The nanobody covered a helical surface of its target, a YlbF family regulator, where nonpolar side chains lay among charged and polar ones. Every structure here was computed, and every outcome was a prediction about binding rather than a measurement.

Target sequence: MKEVMMCAQKLAEAILNSDVYQHMHTLEEQVTQDEDATKAIAAYMEKRTAVEQAMRKPDIDPSQLAEAAQELEDVQQAMNDCPIIRDMRDAQKKYQDMMDNVNRILRLVVTGETEDDKGGQPTSGCTGNCASCSGCH

Starting nanobody: EVQLVESGGGLVQPGGSLTLSCAASGFPFILYSMAWYRQAPGKKRELVAGISNGGATFYMDSVKGRFTISRDNAKNSVYLQMNSLRAEDTAVYYCAAGLFFFEPDGDYWGQGTLVTVSS

Residues are numbered sequentially along each chain, not by an antibody scheme. Each mutant was made from the best design up to that point, called the parent, and compared with it. Mutations were carried forward only where stated.

## Glu103Thr

Glu103Thr, in the nanobody's CDR3 loop, scored below the parent. Glu103 had made no lasting contact with the target, yet with threonine there the complex could not be modelled with confidence. The contacts did not explain the loss, although a β-branched residue may have altered the shape of the loop.

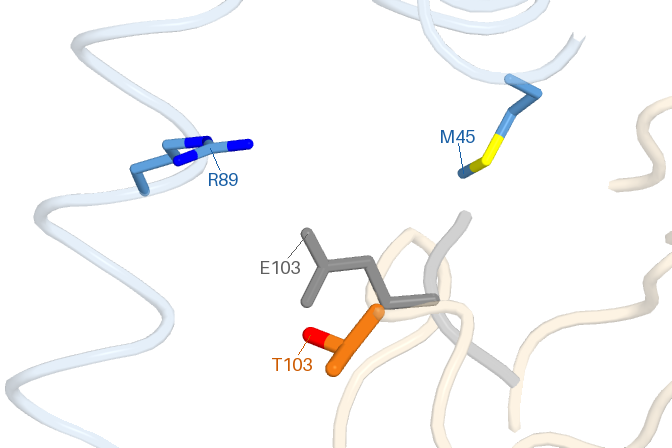
Glu103Thr is shown with the old side chain in gray, the new one in orange, and target Met45 and Arg89 in blue. Only one of the repeated predictions is pictured each time, with dashes for its possible hydrogen bonds; a bond that most other predictions lack is treated as absent in the text.

## Asn53Tyr, Gly54Tyr and Phe102Tyr

Asn53Tyr and Gly54Tyr in CDR2, combined with Phe102Tyr in CDR3, scored far below the parent. Asn53 had hydrogen-bonded to target Tyr21, Gly54 had grazed target His25 and Glu29, and Phe102 had nestled against target Val31, Thr32, Ile41 and Met88. The mutant had no reliable placement. Bulky rings in CDR2 or a hydroxyl in a mostly nonpolar patch could have been responsible, but their effects could not be separated.

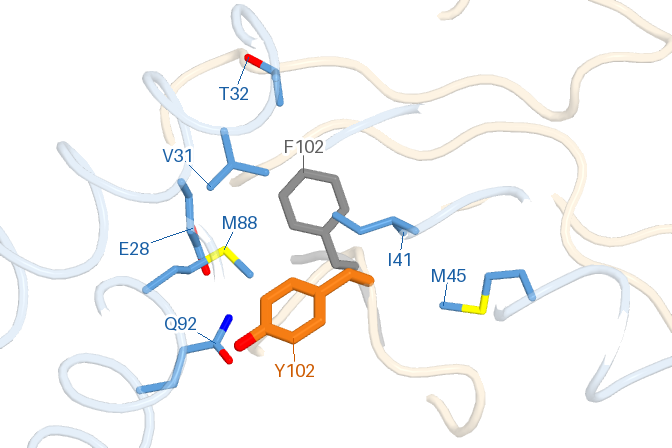
Phe102Tyr is overlaid on the parent's pose, among target residues including Val31, Thr32, Ile41 and Met88.

## Asn53Ser

In CDR2, Asn53Ser scored above the parent and was carried forward. Asparagine had both leaned against target Tyr21 and hydrogen-bonded to it, whereas serine kept only the hydrogen bond. The shorter side chain perhaps made that bond with less crowding, so less contact did not have to mean a poorer fit.

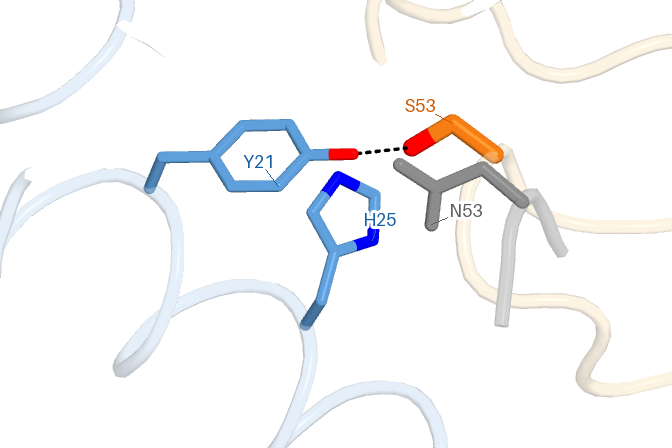
Asn53Ser is shown with target Tyr21 and His25.

## Ser52Gln

The neighbouring mutation Ser52Gln scored far below the new parent. Ser52 had only brushed target His25 and Glu28, and with glutamine no dependable binding arrangement emerged. The serine probably occupied a space too tight for a longer side chain, even a polar one.

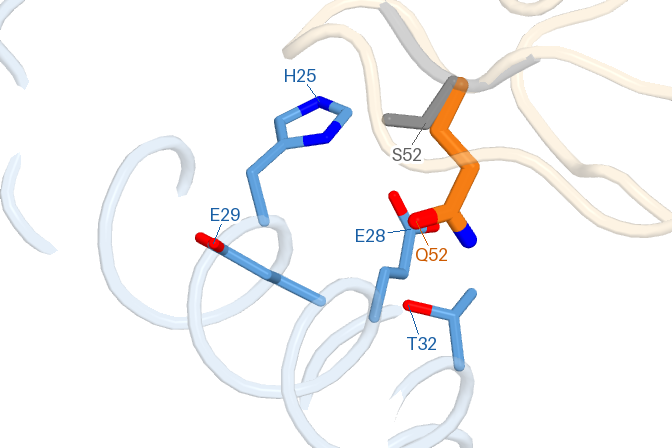
Ser52Gln is laid onto the parent's pose beside target His25, Glu28, Glu29 and Thr32.

## Gly54Asn, Ala56Arg and Leu99Trp

A mutant with Gly54Asn and Ala56Arg in CDR2 and Leu99Trp in CDR3 scored far below the parent. Gly54 had skimmed target Tyr21 and His25, Ala56 had rested on target Glu29 and Thr32, and Leu99 had lain against target Tyr95. The mutant's position on the target was uncertain. All three residues grew, which suggested crowding without identifying its source.

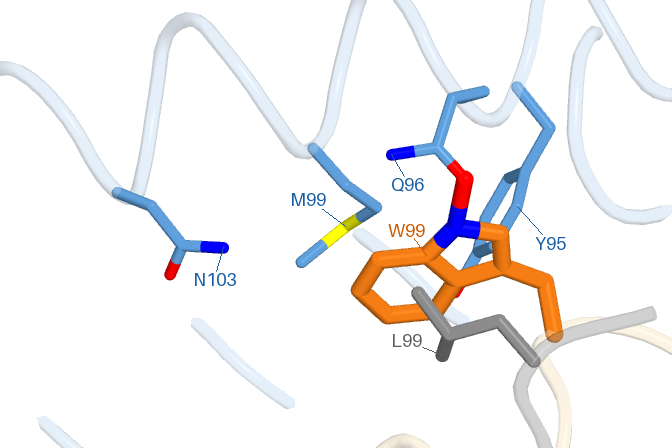
Leu99Trp is shown with target Tyr95, Gln96, Met99 and Asn103.

## Leu31Gly, Ser53His and Phe100Leu

Together, Leu31Gly in CDR1, Ser53His in CDR2 and Phe100Leu in CDR3 scored far below the parent. Glycine gave up the leucine's nonpolar contact with target Ile15 and Leu16. His53 touched target Tyr21 without the hydrogen bond, and Leu100 kept target Gln92 but lost target Met24 and Gln96. Elsewhere, binder Lys44 stopped packing against target Glu52, and binder Phe101 lost its backbone hydrogen bond to target Glu28. Losses this widespread could not be assigned to one mutation.

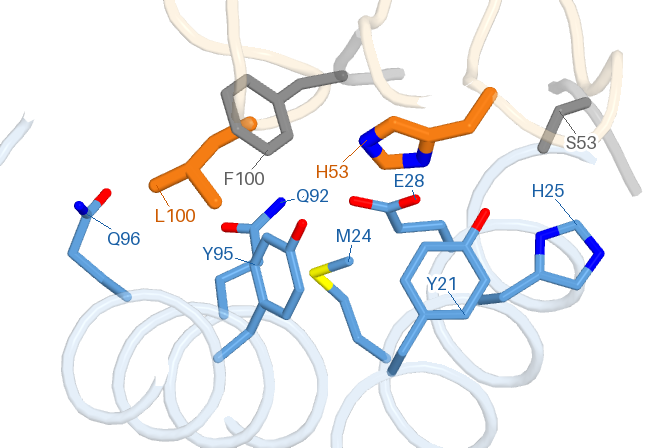
Phe100Leu and Ser53His appear with target residues including Tyr21, Met24, Gln92 and Gln96.

## Asp105Leu

With Asp105Leu in CDR3, the nanobody scored below the parent. The aspartate had lightly touched target Arg48, while leucine found no stable partner. Binder Met60 also lost contact with target Ala42, as did binder Phe100 with target Met24. Removing a negative charge near an arginine may have cost an attraction that needed little direct contact.

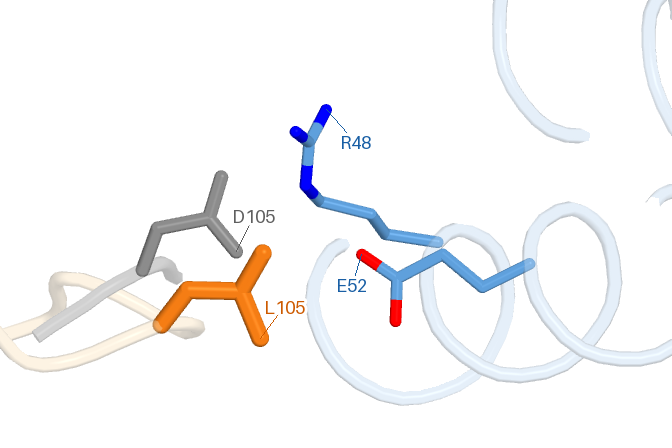
Asp105Leu is shown with target Arg48 and Glu52.

## Phe101Leu

The CDR3 mutant Phe101Leu scored above the parent and took its place. Phenylalanine had pressed against target Glu28 and Thr32, with backbone hydrogen bonds to target Glu28 and Gln92. Leucine retained just the packing and the bond to Glu28. No new contact explained the gain, though the smaller side chain may have sat more comfortably than the ring.

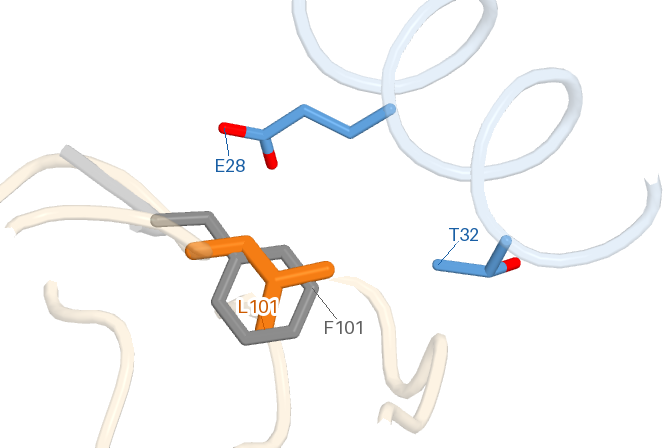
Phe101Leu is shown with target Glu28 and Thr32.

## Leu101Val

At the same position, Leu101Val scored far below the parent. Valine hardly reached target Glu28 and lacked the backbone hydrogen bond to it, and the backbone bond between binder Lys44 and target Gln53 disappeared too. Valine is shorter than leucine or phenylalanine and branches closer to the backbone, so the site appeared to need reach without excess bulk.

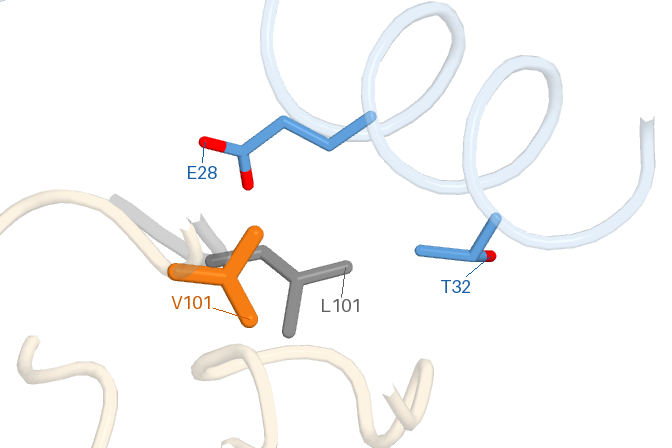
Leu101Val appears beside target Glu28 and Thr32.

## Phe100Gly

Phe100Gly, in CDR3, scored about level with the parent and was not kept. The ring had lain against target Gln92 and Gln96, whereas glycine only grazed target Glu28 and Gln92. Binder Leu99 gained contact with target Gln96, which may have made up for the missing ring.

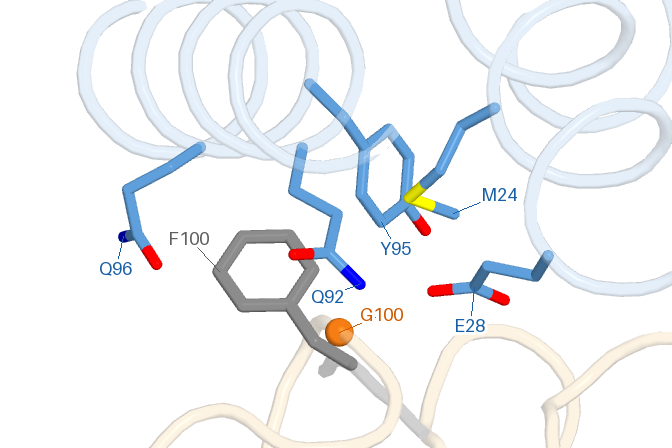
Phe100Gly is shown with target Met24, Glu28, Gln92, Tyr95 and Gln96.

## Ser33Asn

In CDR1, Ser33Asn scored far below the parent. Ser33 had been just within reach of target Glu28, and the asparagine mutant could not be placed reliably. As at binder position 52, a light contact may have concealed a tight limit on size.

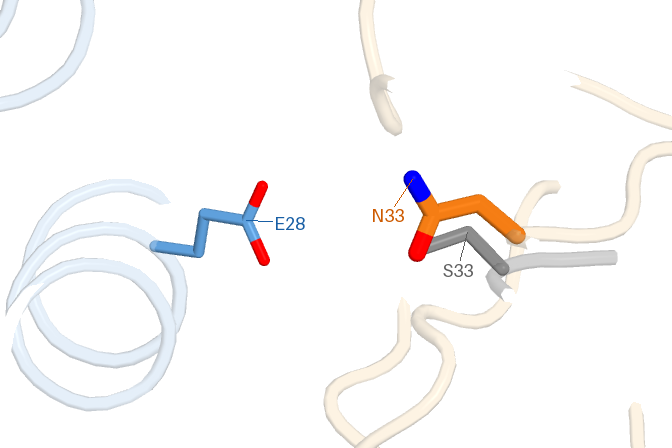
Ser33Asn is shown with target Glu28.

## Pro104Leu

The CDR3 mutation Pro104Leu scored below the parent. Proline had rested against target Arg48, but leucine made no persistent contact. Binder Ala56 also lost target Thr32, and binder Leu99 lost target Tyr95 and Met99. These more distant losses suggested that proline's restricted backbone had helped to seat the loop.

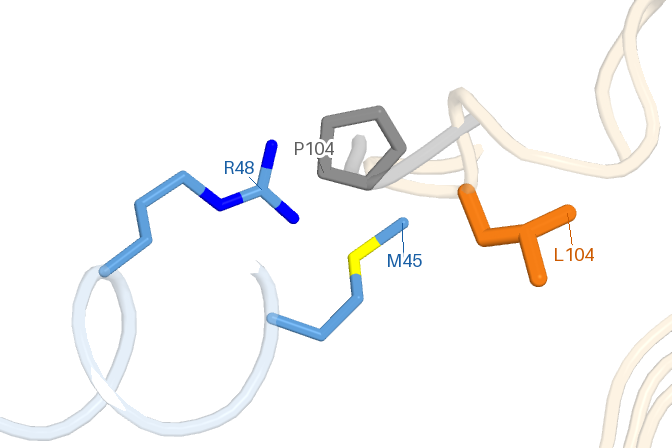
Pro104Leu is shown with target Met45 and Arg48.

## Pro104Ala

Pro104Ala scored below the parent as well. Alanine lost the contact with target Arg48, just as leucine had. Since both a small and a large replacement fell short, the likelier cause was the absence of the proline ring, with its packing and rigidity.

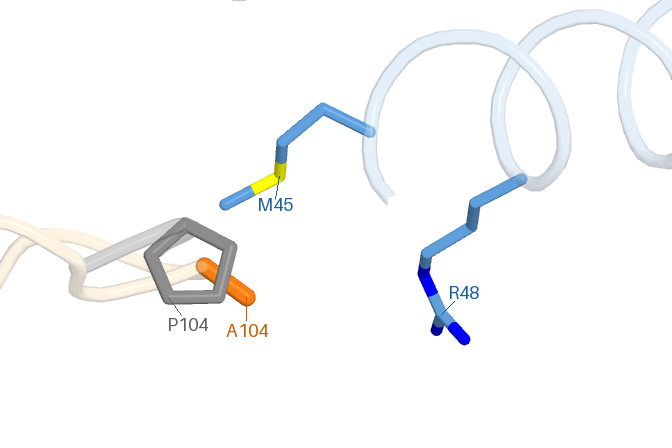
Pro104Ala appears beside target Met45 and Arg48.

## Ile30Thr, Ser52Tyr and Tyr108Phe

The combination of Ile30Thr in CDR1, Ser52Tyr in CDR2 and Tyr108Phe in CDR3 scored far below the parent. Ile30 had packed against target Leu16, Ser52 had brushed target His25 and Glu28, and Tyr108 had held no regular contact. The mutant gave no trustworthy model of the complex. Crowding at position 52 would have matched the Ser52Gln result, but losing the nonpolar isoleucine could also have mattered.

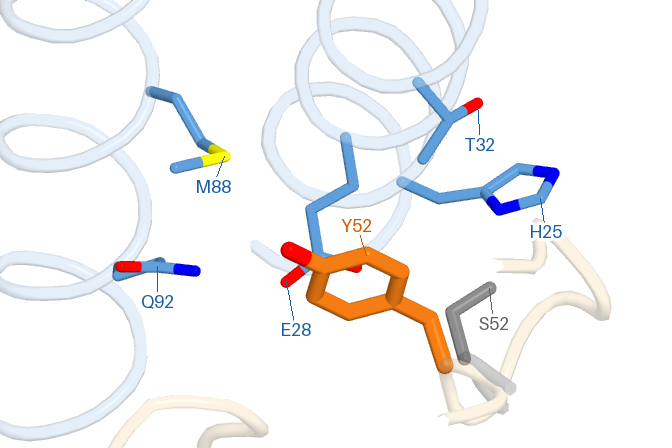
Ser52Tyr is shown with target His25, Glu28, Thr32, Met88 and Gln92.

## Tyr108Phe

On its own, Tyr108Phe scored about even with the parent and was left behind. Neither ring engaged the target consistently, so the hydroxyl seemed dispensable. This pointed to Ile30Thr, Ser52Tyr or both as the source of the preceding loss.

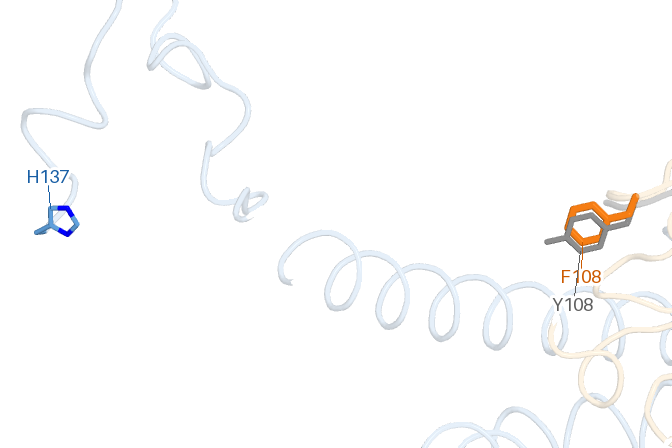
Tyr108Phe is shown with target His137.

## Phe58Met

Phe58Met, in CDR2, scored far below the parent. The ring had covered target Thr38, Ile41 and Ala42, while methionine made only glancing contact with Ile41. Binder Lys44 lost its backbone hydrogen bond to target Gln53, and binder Leu101 its packing against target Glu28. A flexible nonpolar chain apparently could not replace the broad, flat face of the ring.

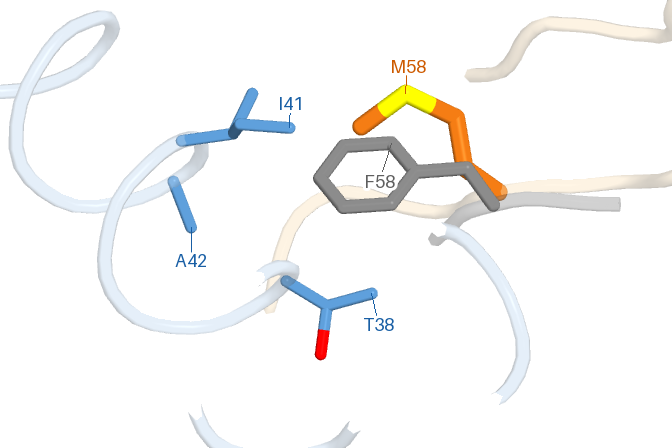
Phe58Met is shown with target Thr38, Ile41 and Ala42.

## Ser33Ala, Phe100Pro and Gly106Pro

Ser33Ala in CDR1, with Phe100Pro and Gly106Pro in CDR3, scored above the parent, and all three were kept. Ala33 gave up the faint contact with target Glu28, Pro100 lay against target Gln92 and Gln96 as phenylalanine had, and position 106 still had no steady partner. Binder Leu31, Lys43 and Leu99 gained contacts with target Met99, Gln53 and Gln96, respectively, while binder Ala56 lost target Glu29. The prolines may have stiffened CDR3 in a suitable shape, but none of these mutations was tested alone.

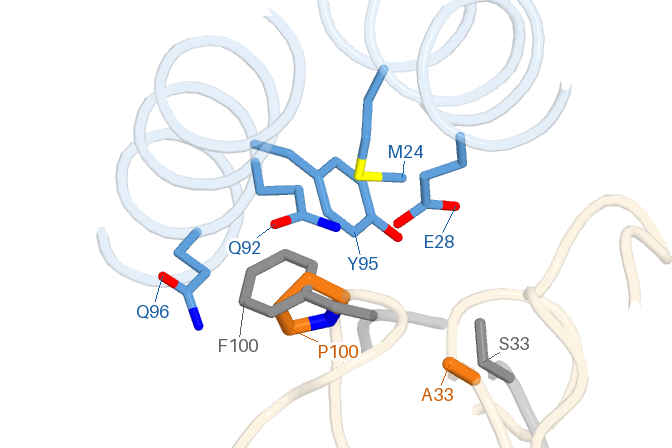
Phe100Pro and Ser33Ala appear with target Met24, Glu28, Gln92, Tyr95 and Gln96.

## The resulting design

That last mutant was the best overall, carrying Ser33Ala, Asn53Ser, Phe100Pro, Phe101Leu and Gly106Pro. It scored far above the starting nanobody, and its interface was predicted with confidence.

Final sequence: EVQLVESGGGLVQPGGSLTLSCAASGFPFILYAMAWYRQAPGKKRELVAGISSGGATFYMDSVKGRFTISRDNAKNSVYLQMNSLRAEDTAVYYCAAGLPLFEPDPDYWGQGTLVTVSS

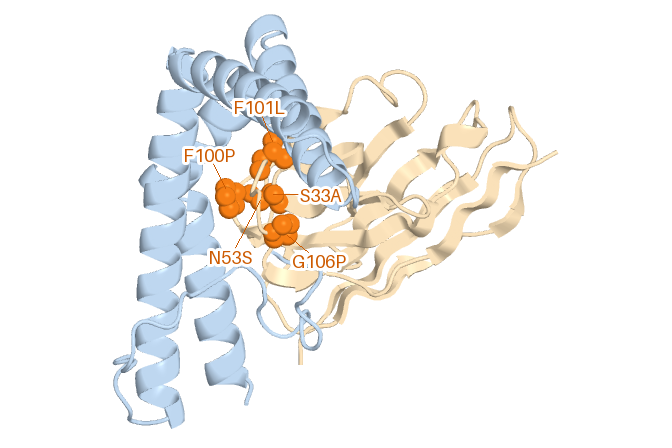
The whole complex is shown with the target in pale blue, the binder in pale orange, and side chains that differ from the start as orange spheres.

## What the target wanted

The predictions favored nonpolar side chains matched in shape to the helices. Binder Phe58 and Phe102 both met target Ile41, binder Leu31 covered target Ile15, Leu16 and Met99, and binder Leu99 lay along target Tyr95, Gln96 and Met99. Of these, only Phe58 was tested alone. At binder position 101, leucine was preferred, packing against target Glu28 and forming backbone hydrogen bonds to it and, in the final model, to target Gln92. The framework added untested contacts, including binder Met60 on target Met45 and binder residues 42 to 44 around target Gln53.

Around this core, the predictions favored a serine at binder position 53 to hydrogen-bond with target Tyr21, and binder Pro104 and Asp105 beside target Arg48, where the aspartate formed a salt bridge in the final model. Binder position 100 needed no aromatic ring. The changes to avoid in the binder, as modelled, were larger side chains at 33 and 52, methionine at 58, valine at 101, threonine at 103, and loss of the proline at 104 or the charge at 105.